# Nanobody mutations against a Spiroplasma PadR regulator

The target was regulatory protein PadR, a PadR family transcriptional regulator from Spiroplasma, possibly represented by a single domain.

Target sequence: MDVQLKKGVIELVILKMLNKQDMYGYEINNQINTRLEINKSTVYAILQKLIINNYCEIFIGELSDGPIRKYYRLTEKGKAYLENLEGEWKKFMHKVQDLLKCDY

Starting nanobody, numbered sequentially along the chain: QVQLVESGGGLVQPGGSLRLSCAASGIKSGLNVMGWYRQAPGKQRELVARSGVNGNTYYADSVKGRFTISRDNDKSTVYLQMNSLKPEDTAVYYCNIIDILEIDDSDAISWGQGTQVTVSS

Folding the sequences together gives this model.
């Protein structure tokens, strides 16, 4: 599947994942890469966009003797954006289903 | 290479005030998160306050209403105004910066050396 076709859906998926729980970047990347074959740079570019738009924030997770890692948390603005984006996605899919039922 | 220098710590009586400063040098871009952490003896380091890319702020519940984070982007400096200090605020305070454009966590995250704050009668 073409990467450009996937990007709009990947943003929605990342937002849904973060709405469920705060996550480290590597966890987000691992789940998306294994299922959708999206590379690391694309996942992190979406995360950076979400931060710049104030839909998401970075915090630092602390491991006892391991490396310090960035983790991501949805803001209240990000939760509202997700609700709107998911609503628009559902409307679009409904319209697509209607068109697919038509024989032309 | 990003370097962070904290100042403004010291000994203060309960109810007193201190203002911490953290000057950053070597910053490559203006897209960063700056914040303050603290670590008391025998405890884990905890987030106190942070200032995000768009000026949004976060405060730990234990300091809300007493502490204020602010930034001077022209001087690459972040401040922590600490009012109504309590003995429980005694800790080493660390400045921190995250470059959001860096993917590698070890390259993105930098810490200061810390400044001691002691609140005692």
């Amino acid at each position: 599947m073409d990467v450009q076709l996937k990007k709009g859906v990947i943003e929605l998926v990342i937002l849904k994942m973060l709405n469920k729980q705060d996550m480290y970047g590597y966890e987000i990347n691992n789940q998306i890469n294994t299922r959708l074959e999206i590379n690391k740079s694309t996942v992190y570019a979406i995360l950076q966009k979400l931060i710049i738009n104030n839909y998401c924030e970075i915090f630092i997770g602390e491991l006892s003797d391991g490396p310090i890692r960035k983790y991501y948390r949805l803001t209240e603005k990000g939760k509202a954006y997700l609700e709107n984006l998911e609503g628009e996605w559902k409307k679009f899919m409904h319209k697509v289903q209607d068109l697919l039922k038509c024989d032309y | 290479q990003v370097q962070l220098v904290e100042s403004g710590g010291g000994l203060v009586q309960p109810g007193g005030s201190l203002r911490l400063s953290c000057a950053a040098s070597g910053i490559k871009s203006g897209l960063n998160v700056m914040g303050w952490y603290r670590q008391a003896p025998g405890k884990q380091r905890e987030l106190v306050a942070r200032s995000g890319v768009n000026g949004n702020t976060y405060y730990a519940d234990s300091v809300k209403g007493r502490f204020t984070i602010s930034r001077d982007n022209d001087k690459s400096t972040v401040y922590l105004q600490m009012n109504s200090l309590k003995p429980e605020d005694t800790a080493v305070y660390y400045c921190n910066i995250i470059d959001i454009l860096e993917i590698d966590d070890s390259d993105a995250i930098s810490w200061g050396q810390g400044t001691q704050v002691t609140v005692s009668s």

All structures and effects on binding described here were computed, and none was measured in an experiment.

## Step 1: Asp105Thr

The CDR3 mutation Asp105Thr was predicted to bind worse than the starting design, which remained the baseline. Asp105 had rested against target Arg69 and Lys70, forming a salt bridge with the lysine. The mutant could not be placed reliably, but losing a negative charge beside these basic residues was a plausible cause.

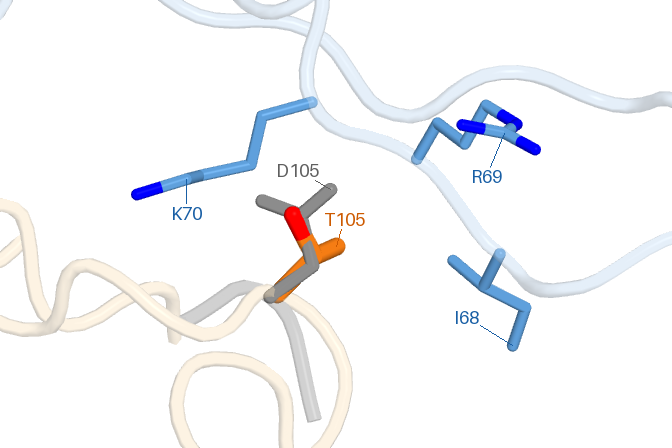
Asp105Thr beside target Ile68, Arg69 and Lys70, with the old side chain in gray, the new in orange and target residues in blue. These views use one predicted model apiece and draw its polar contacts as dashes; some don't hold up in repeat predictions, and the text doesn't count them.

## Step 2: Ile98Ala

Ile98Ala, also in CDR3, ranked lower and was discarded. The isoleucine had lain against Ile58, Ile60 and Lys70 on the target's strands. No dependable pose emerged for alanine, whose methyl group was probably too small to cover this largely nonpolar surface.

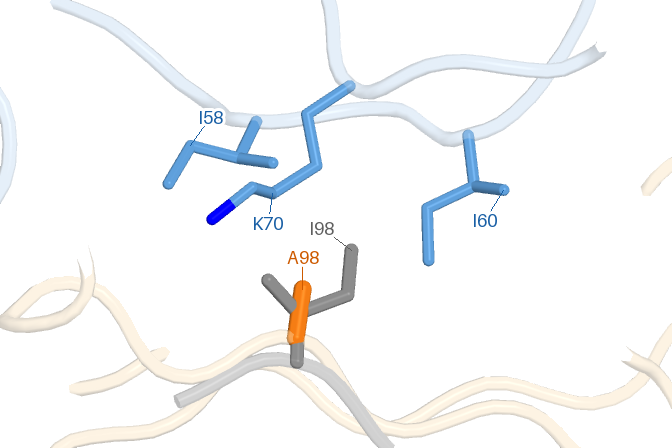
Ile98Ala with target Ile58, Ile60 and Lys70.

## Step 3: Asn56Lys and Ile103Val

With Asn56Lys and Ile103Val together, the nanobody was much less likely to bind, by the model. In CDR2, Asn56 had hydrogen-bonded to target Asn54. In CDR3, Ile103 had leaned on the target's helical Lys40 and Tyr44 while its backbone bonded to Lys70. Either the added charge or the shortened side chain could have been responsible, and the uncertain pose did not distinguish them.

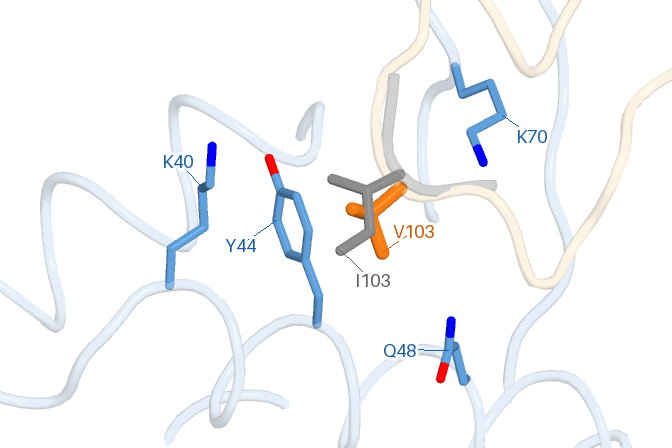
Ile103Val with target Lys40, Tyr44, Gln48 and Lys70.

## Step 4: Ile109Phe

The calculation strongly disfavored Ile109Phe. This CDR3 isoleucine had nestled among target Ile60, Ile68, Arg69 and Lys70. Phenylalanine preserved the hydrophobic character but yielded no trustworthy pose, suggesting that a broad, rigid ring did not fit the site.

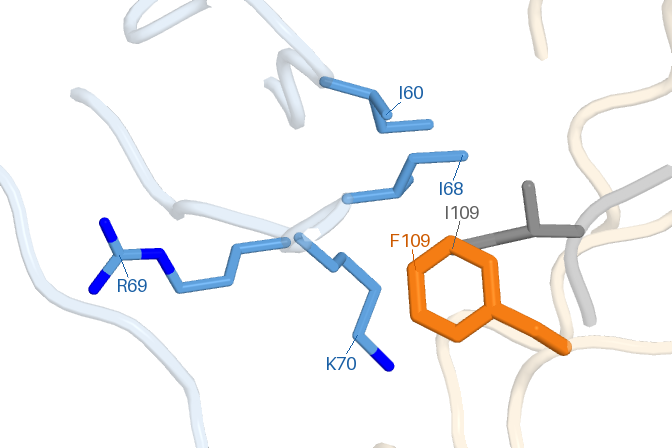
Ile109Phe among target Ile60, Ile68, Arg69 and Lys70.

## Step 5: Asn54His

Asn54His in CDR2 was predicted to bind better and became the baseline. The asparagine had hydrogen-bonded to the backbone of target Ile52. Histidine bonded to the backbones of both Ile51 and Ile52 and also lay against the target's own Asn54. Its ring seemed well suited to the end of this helix, where backbone carbonyls are often free to accept hydrogen bonds.

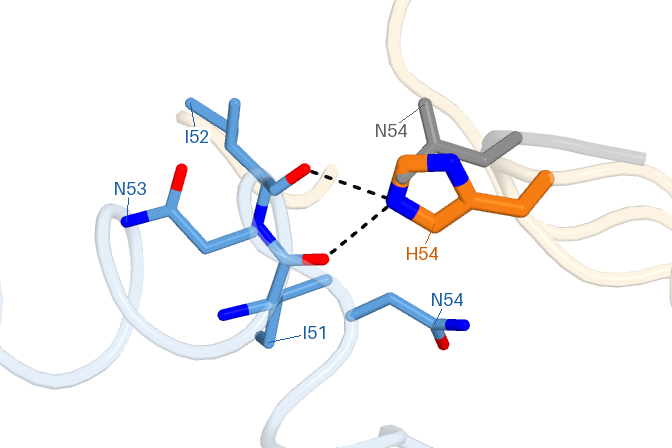
Binder mutation Asn54His beside target Ile51, Ile52, Asn53 and Asn54.

## Step 6: Arg50His

Arg50His ranked about level with the baseline and was not retained. Arg50, in CDR2, had formed a salt bridge with target Glu57 in the starting design, but in the baseline it lay on Phe59, close to the like-charged Arg73. Histidine kept the Phe59 contact and hydrogen-bonded to Glu57.

Elsewhere, binder Tyr37 gained a hydrogen bond to the target's Ile60 backbone, Leu47 met Phe59, and Asn56 bonded to Glu57. Binder Asp105 and Ala108, however, lost their packing against Arg69 and Lys70, respectively. These gains and losses may have cancelled.

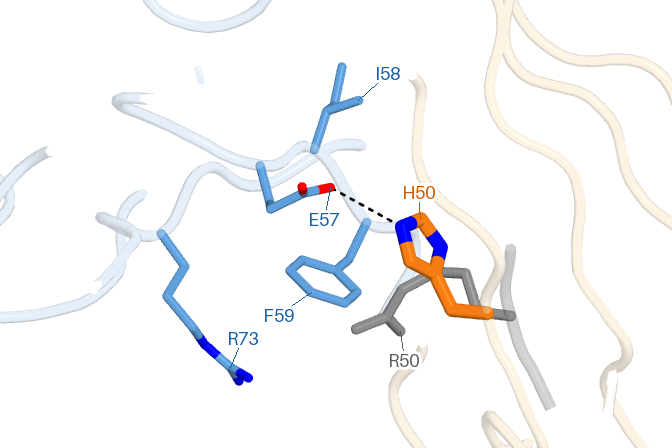
Arg50His with target Glu57, Ile58, Phe59 and Arg73.

## Step 7: Val33Met and Ile100His

Combining Val33Met in CDR1 with Ile100His in CDR3 ranked far lower, and both were dropped. Val33 had only grazed target Ile58, whereas Ile100 had packed against Ile51 and bonded through its backbone to Gln48. A polar ring might have suited Ile51 poorly, or methionine might have crowded the strand, but no reliable structure was available to decide.

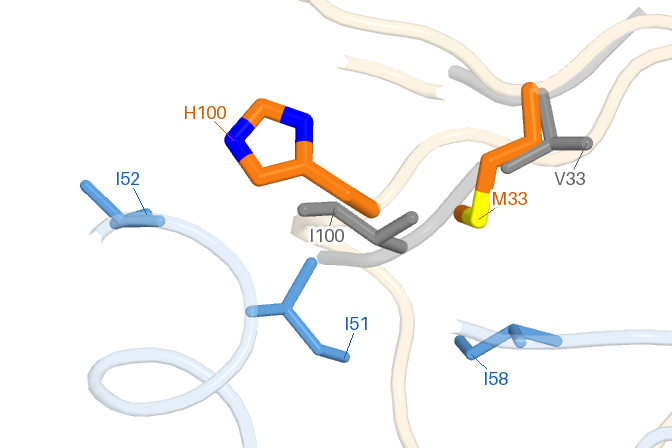
Ile100His and Val33Met with target Ile51, Ile52 and Ile58.

## Step 8: Ile109Gln

Ile109Gln was predicted to bind far worse, leaving the baseline unchanged. A polar amide replaced the hydrocarbon that had contacted target Ile60, Ile68, Arg69 and Lys70, and the model found no convincing pose. Taken with the phenylalanine result, this suggested that the position needed both nonpolar character and a compact shape.

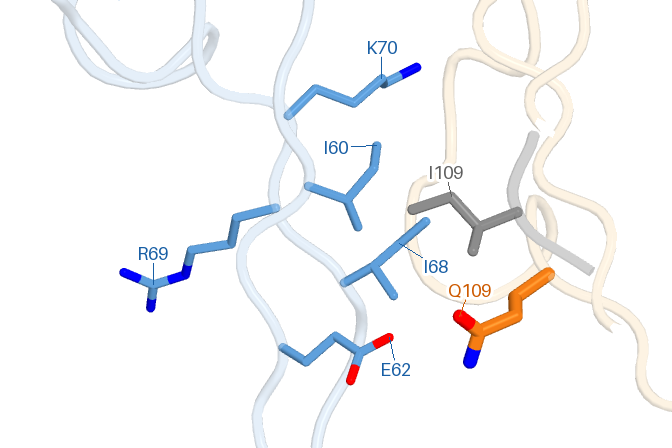
Ile109Gln among target Ile60, Glu62, Ile68, Arg69 and Lys70.

## Step 9: Asn56Asp and Asn96Lys

The pair Asn56Asp and Asn96Lys was heavily disfavored by the calculation. Asn56 had made only marginal contact with target Glu57, as had Asn96, at the base of CDR3, with Ile60. The mutations potentially put an acid beside an acid and a charge beside a hydrophobic residue. Either could have been costly, although the resulting pose was too uncertain to interpret.

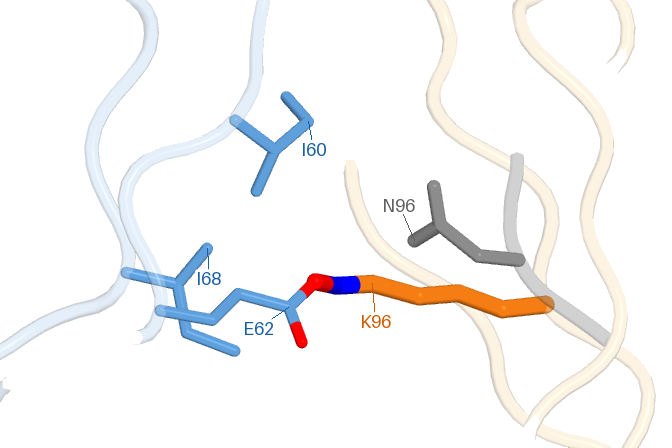
Asn96Lys with target Ile60, Glu62 and Ile68.

## Step 10: Asn96Gln

On its own, Asn96Gln made the nanobody less likely to bind, by the model, and was rejected. Glutamine kept the amide but added a methylene, and the complex was no longer confidently modelled. The slight original contact with target Ile60 explained little, though there may have been limited room for a longer side chain.

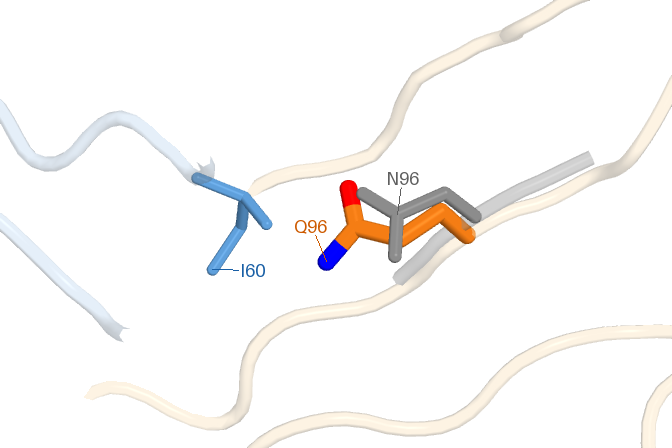
Asn96Gln beside target Ile60.

## Step 11: Glu102Val and Asp107Glu

Glu102Val and Asp107Glu, both in CDR3, together ranked higher and were carried into the baseline. Position 102 hydrogen-bonded to target Lys70 through its backbone before and after, while position 107 had no stable target contact in either form. The contacts therefore did not explain the gain. An effect on loop conformation was possible, but neither mutation could be credited alone.

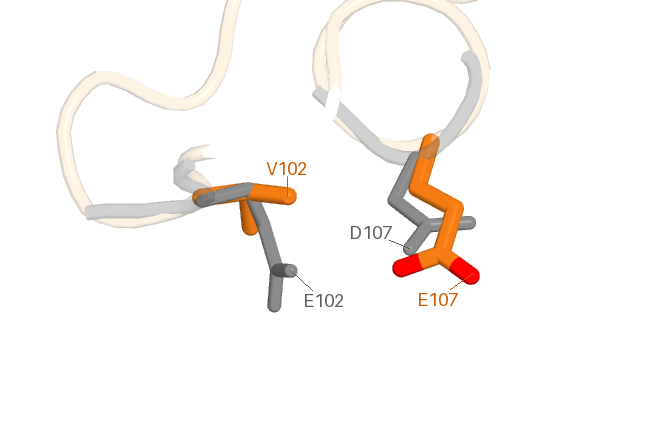
Glu102Val and Asp107Glu, with no target residue close enough to be drawn.

## Step 12: Leu31Phe and Ile98Leu

Leu31Phe with Ile98Leu was predicted to bind much worse and was set aside. In CDR1, Phe31 lay on target Ile52 as leucine had. Leu98 kept the contacts with target Ile60 and Lys70 but exchanged Phe59 for Ile58.

Binder Val33, Asn96 and Leu101 gained packing against Ile58, Ile60 and Gln48, respectively. Meanwhile, framework Tyr37 and Arg45 lost target Leu63, and Val102 lost its backbone bond to Lys70. Altered side-chain shape, at either position, apparently shifted the fit at a cost the new contacts did not repay.

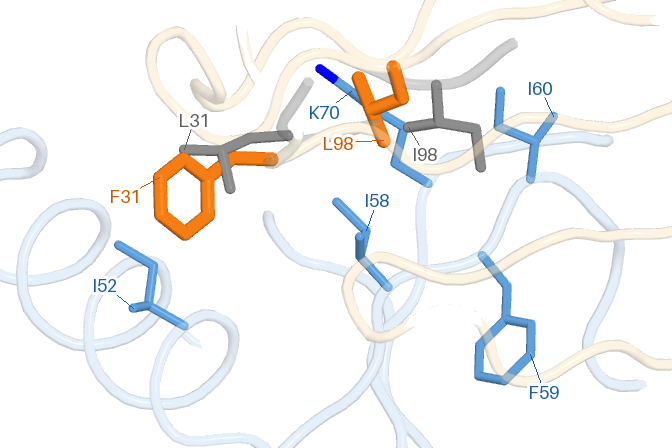
Ile98Leu and Leu31Phe with target Ile52, Ile58, Phe59, Ile60 and Lys70.

## Step 13: Leu101Tyr and Asp105Glu

The calculation disfavored the CDR3 pair Leu101Tyr and Asp105Glu, so the baseline stood. Leu101 had made a backbone hydrogen bond to target Gln48, whereas tyrosine merely brushed Gln48 and Ile52. Glu105 preserved what aspartate did in this baseline: packing against target Arg69 and Lys70, a salt bridge to Arg69 and a bond to the Lys70 backbone. Binder Asn56 also gained a hydrogen bond to Glu57. The lost Gln48 bond was the most visible explanation, although the mutations were not separated.

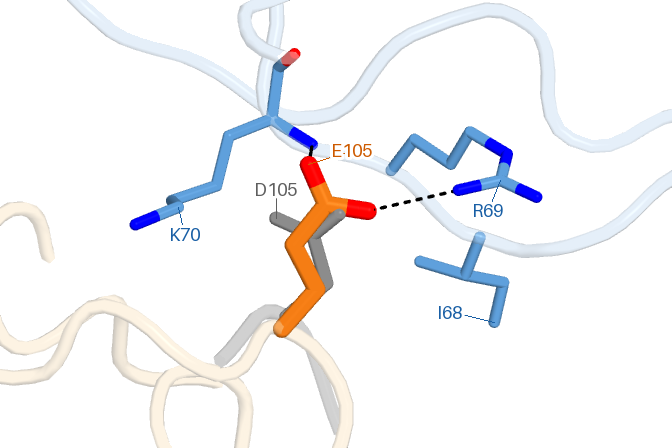
Asp105Glu with target Ile68, Arg69 and Lys70.

## Step 14: Gly30Asn and Tyr58His

Gly30Asn in CDR1 and Tyr58His in CDR2 jointly made the nanobody more likely to bind, by the model, and both entered the baseline. Neither position touched the target consistently before or after mutation. Any benefit was presumably indirect, and the contacts left it unexplained.

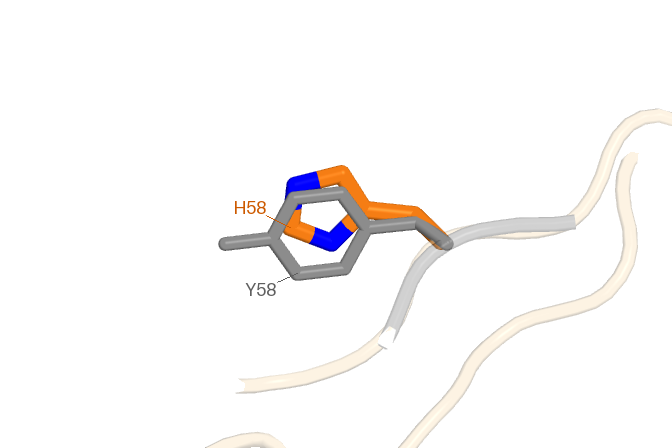
Tyr58His, with no target residue close enough to be drawn.

## Step 15: Ile98Tyr

Ile98Tyr ranked far below the baseline and was discarded. Isoleucine had contacted target Ile58, Phe59, Ile60 and Lys70. The nanobody now adopted a different pose, with tyrosine against Ile68 and Lys70 and hydrogen-bonded to the latter. Since alanine had also ranked lower, the original site appeared to call for an aliphatic side chain of intermediate size.

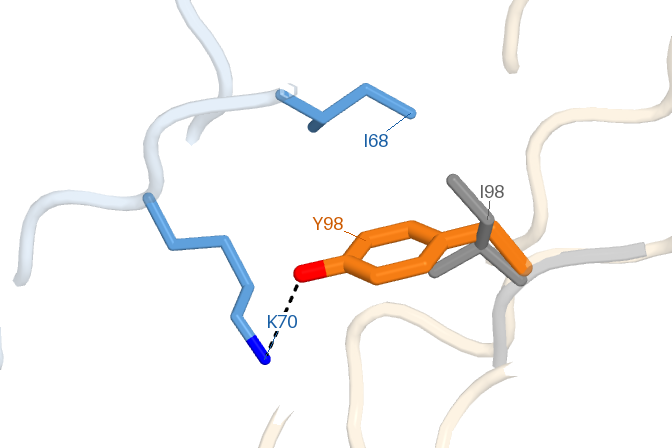
Ile98Tyr with target Ile68 and Lys70, the old binder laid onto the new pose.

## Step 16: Met34Trp and Val102Glu

Met34Trp, combined with the reversion Val102Glu, was predicted to bind worse, and neither was kept. Position 34, in CDR1, made no lasting target contact with either side chain, and Glu102 retained the backbone bond to target Lys70. Binder Val53, however, lost its contact with target Ile51. The result was consistent with valine helping at position 102, but bulky tryptophan could equally have disturbed the nanobody's core.

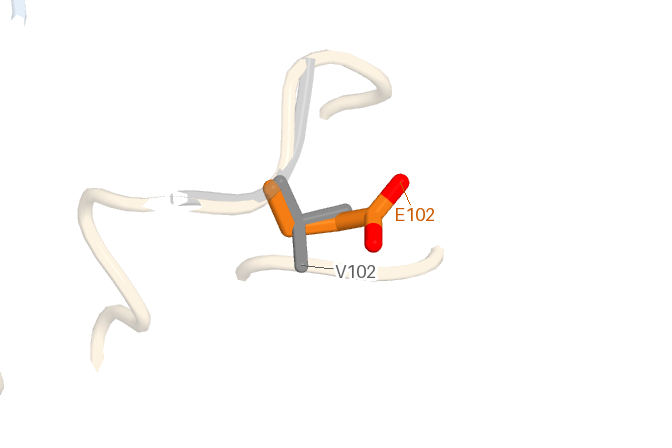
Val102Glu, with no target residue close enough to be drawn.

## Step 17: Arg50Lys and Ile100Val

Arg50Lys together with Ile100Val was strongly disfavored by the calculation and was not adopted. The pose changed: Lys50 bonded to the backbones of target Ser64 and Gly66, leaving arginine's place on Phe59 near Arg73. Val100 lay on target Ile58, Ile60 and Lys70, without the Ile51 packing or Gln48 backbone bond of isoleucine. Although both mutations were chemically conservative, one or both seemed unable to hold the original arrangement.

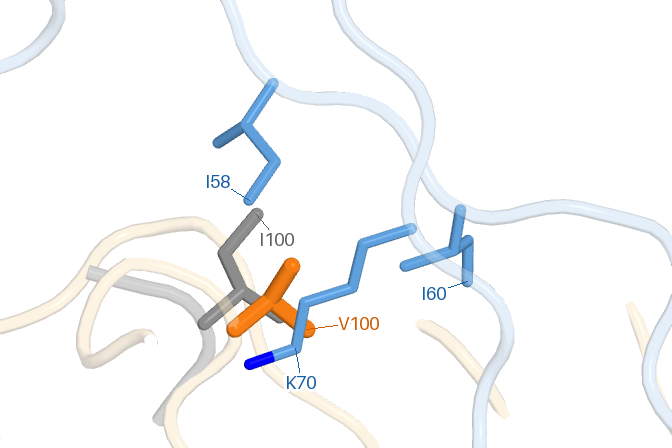
Ile100Val with target Ile58, Ile60 and Lys70, the old binder laid onto the new pose.

## The final design

The best design came from step 14 and carried Gly30Asn, Asn54His, Tyr58His, Glu102Val and Asp107Glu. It was predicted to bind far better than the starting nanobody, with moderate confidence in the modelled interface.

Final sequence: QVQLVESGGGLVQPGGSLRLSCAASGIKSNLNVMGWYRQAPGKQRELVARSGVHGNTHYADSVKGRFTISRDNDKSTVYLQMNSLKPEDTAVYYCNIIDILVIDDSEAISWGQGTQVTVSS

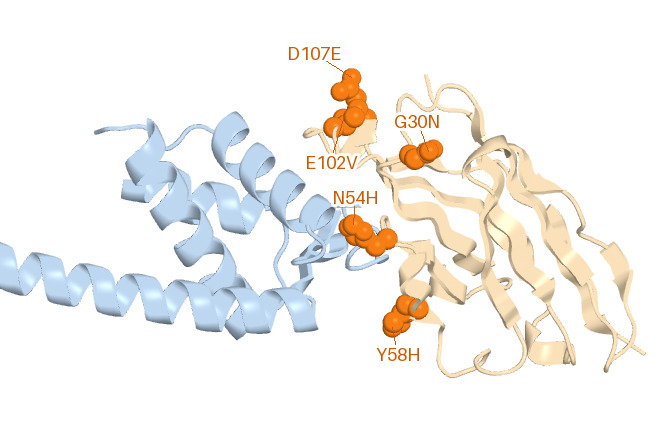
The final complex, with the target in pale blue, the binder in pale orange and side chains that differ from the start as orange spheres.

## What the target wants from a binder

The predictions favored isoleucine at binder positions 98 and 109, covering the target's strands and adjoining loop around Ile58, Ile60, Ile68 and Lys70, with framework Tyr37 and Trp111 alongside. On the target's helix, the preferred design kept Leu31, Val53, Ile100 and Ile103 as nonpolar contacts, although none was tested alone.

Among polar contacts, the calculation favored an acidic residue at binder position 105, beside target Arg69 and Lys70, and histidine at position 54, bonded to the Ile51 and Ile52 backbones. The best design also preserved hydrogen bonds from the CDR3 backbone to target Gln48 and Lys70. Binder position 50 tolerated arginine or histidine against Phe59.

The predictions argued against a much smaller residue at binder position 98, aromatic rings at 98 or 109, a polar amide at 109, a longer side chain at 96 and loss of the charge at 105. Charged residues at 56 were suspect, but appeared only in pairs of mutations. Overall, the model favored preserving the close aliphatic fit of CDR3 and seeking gains around its edges.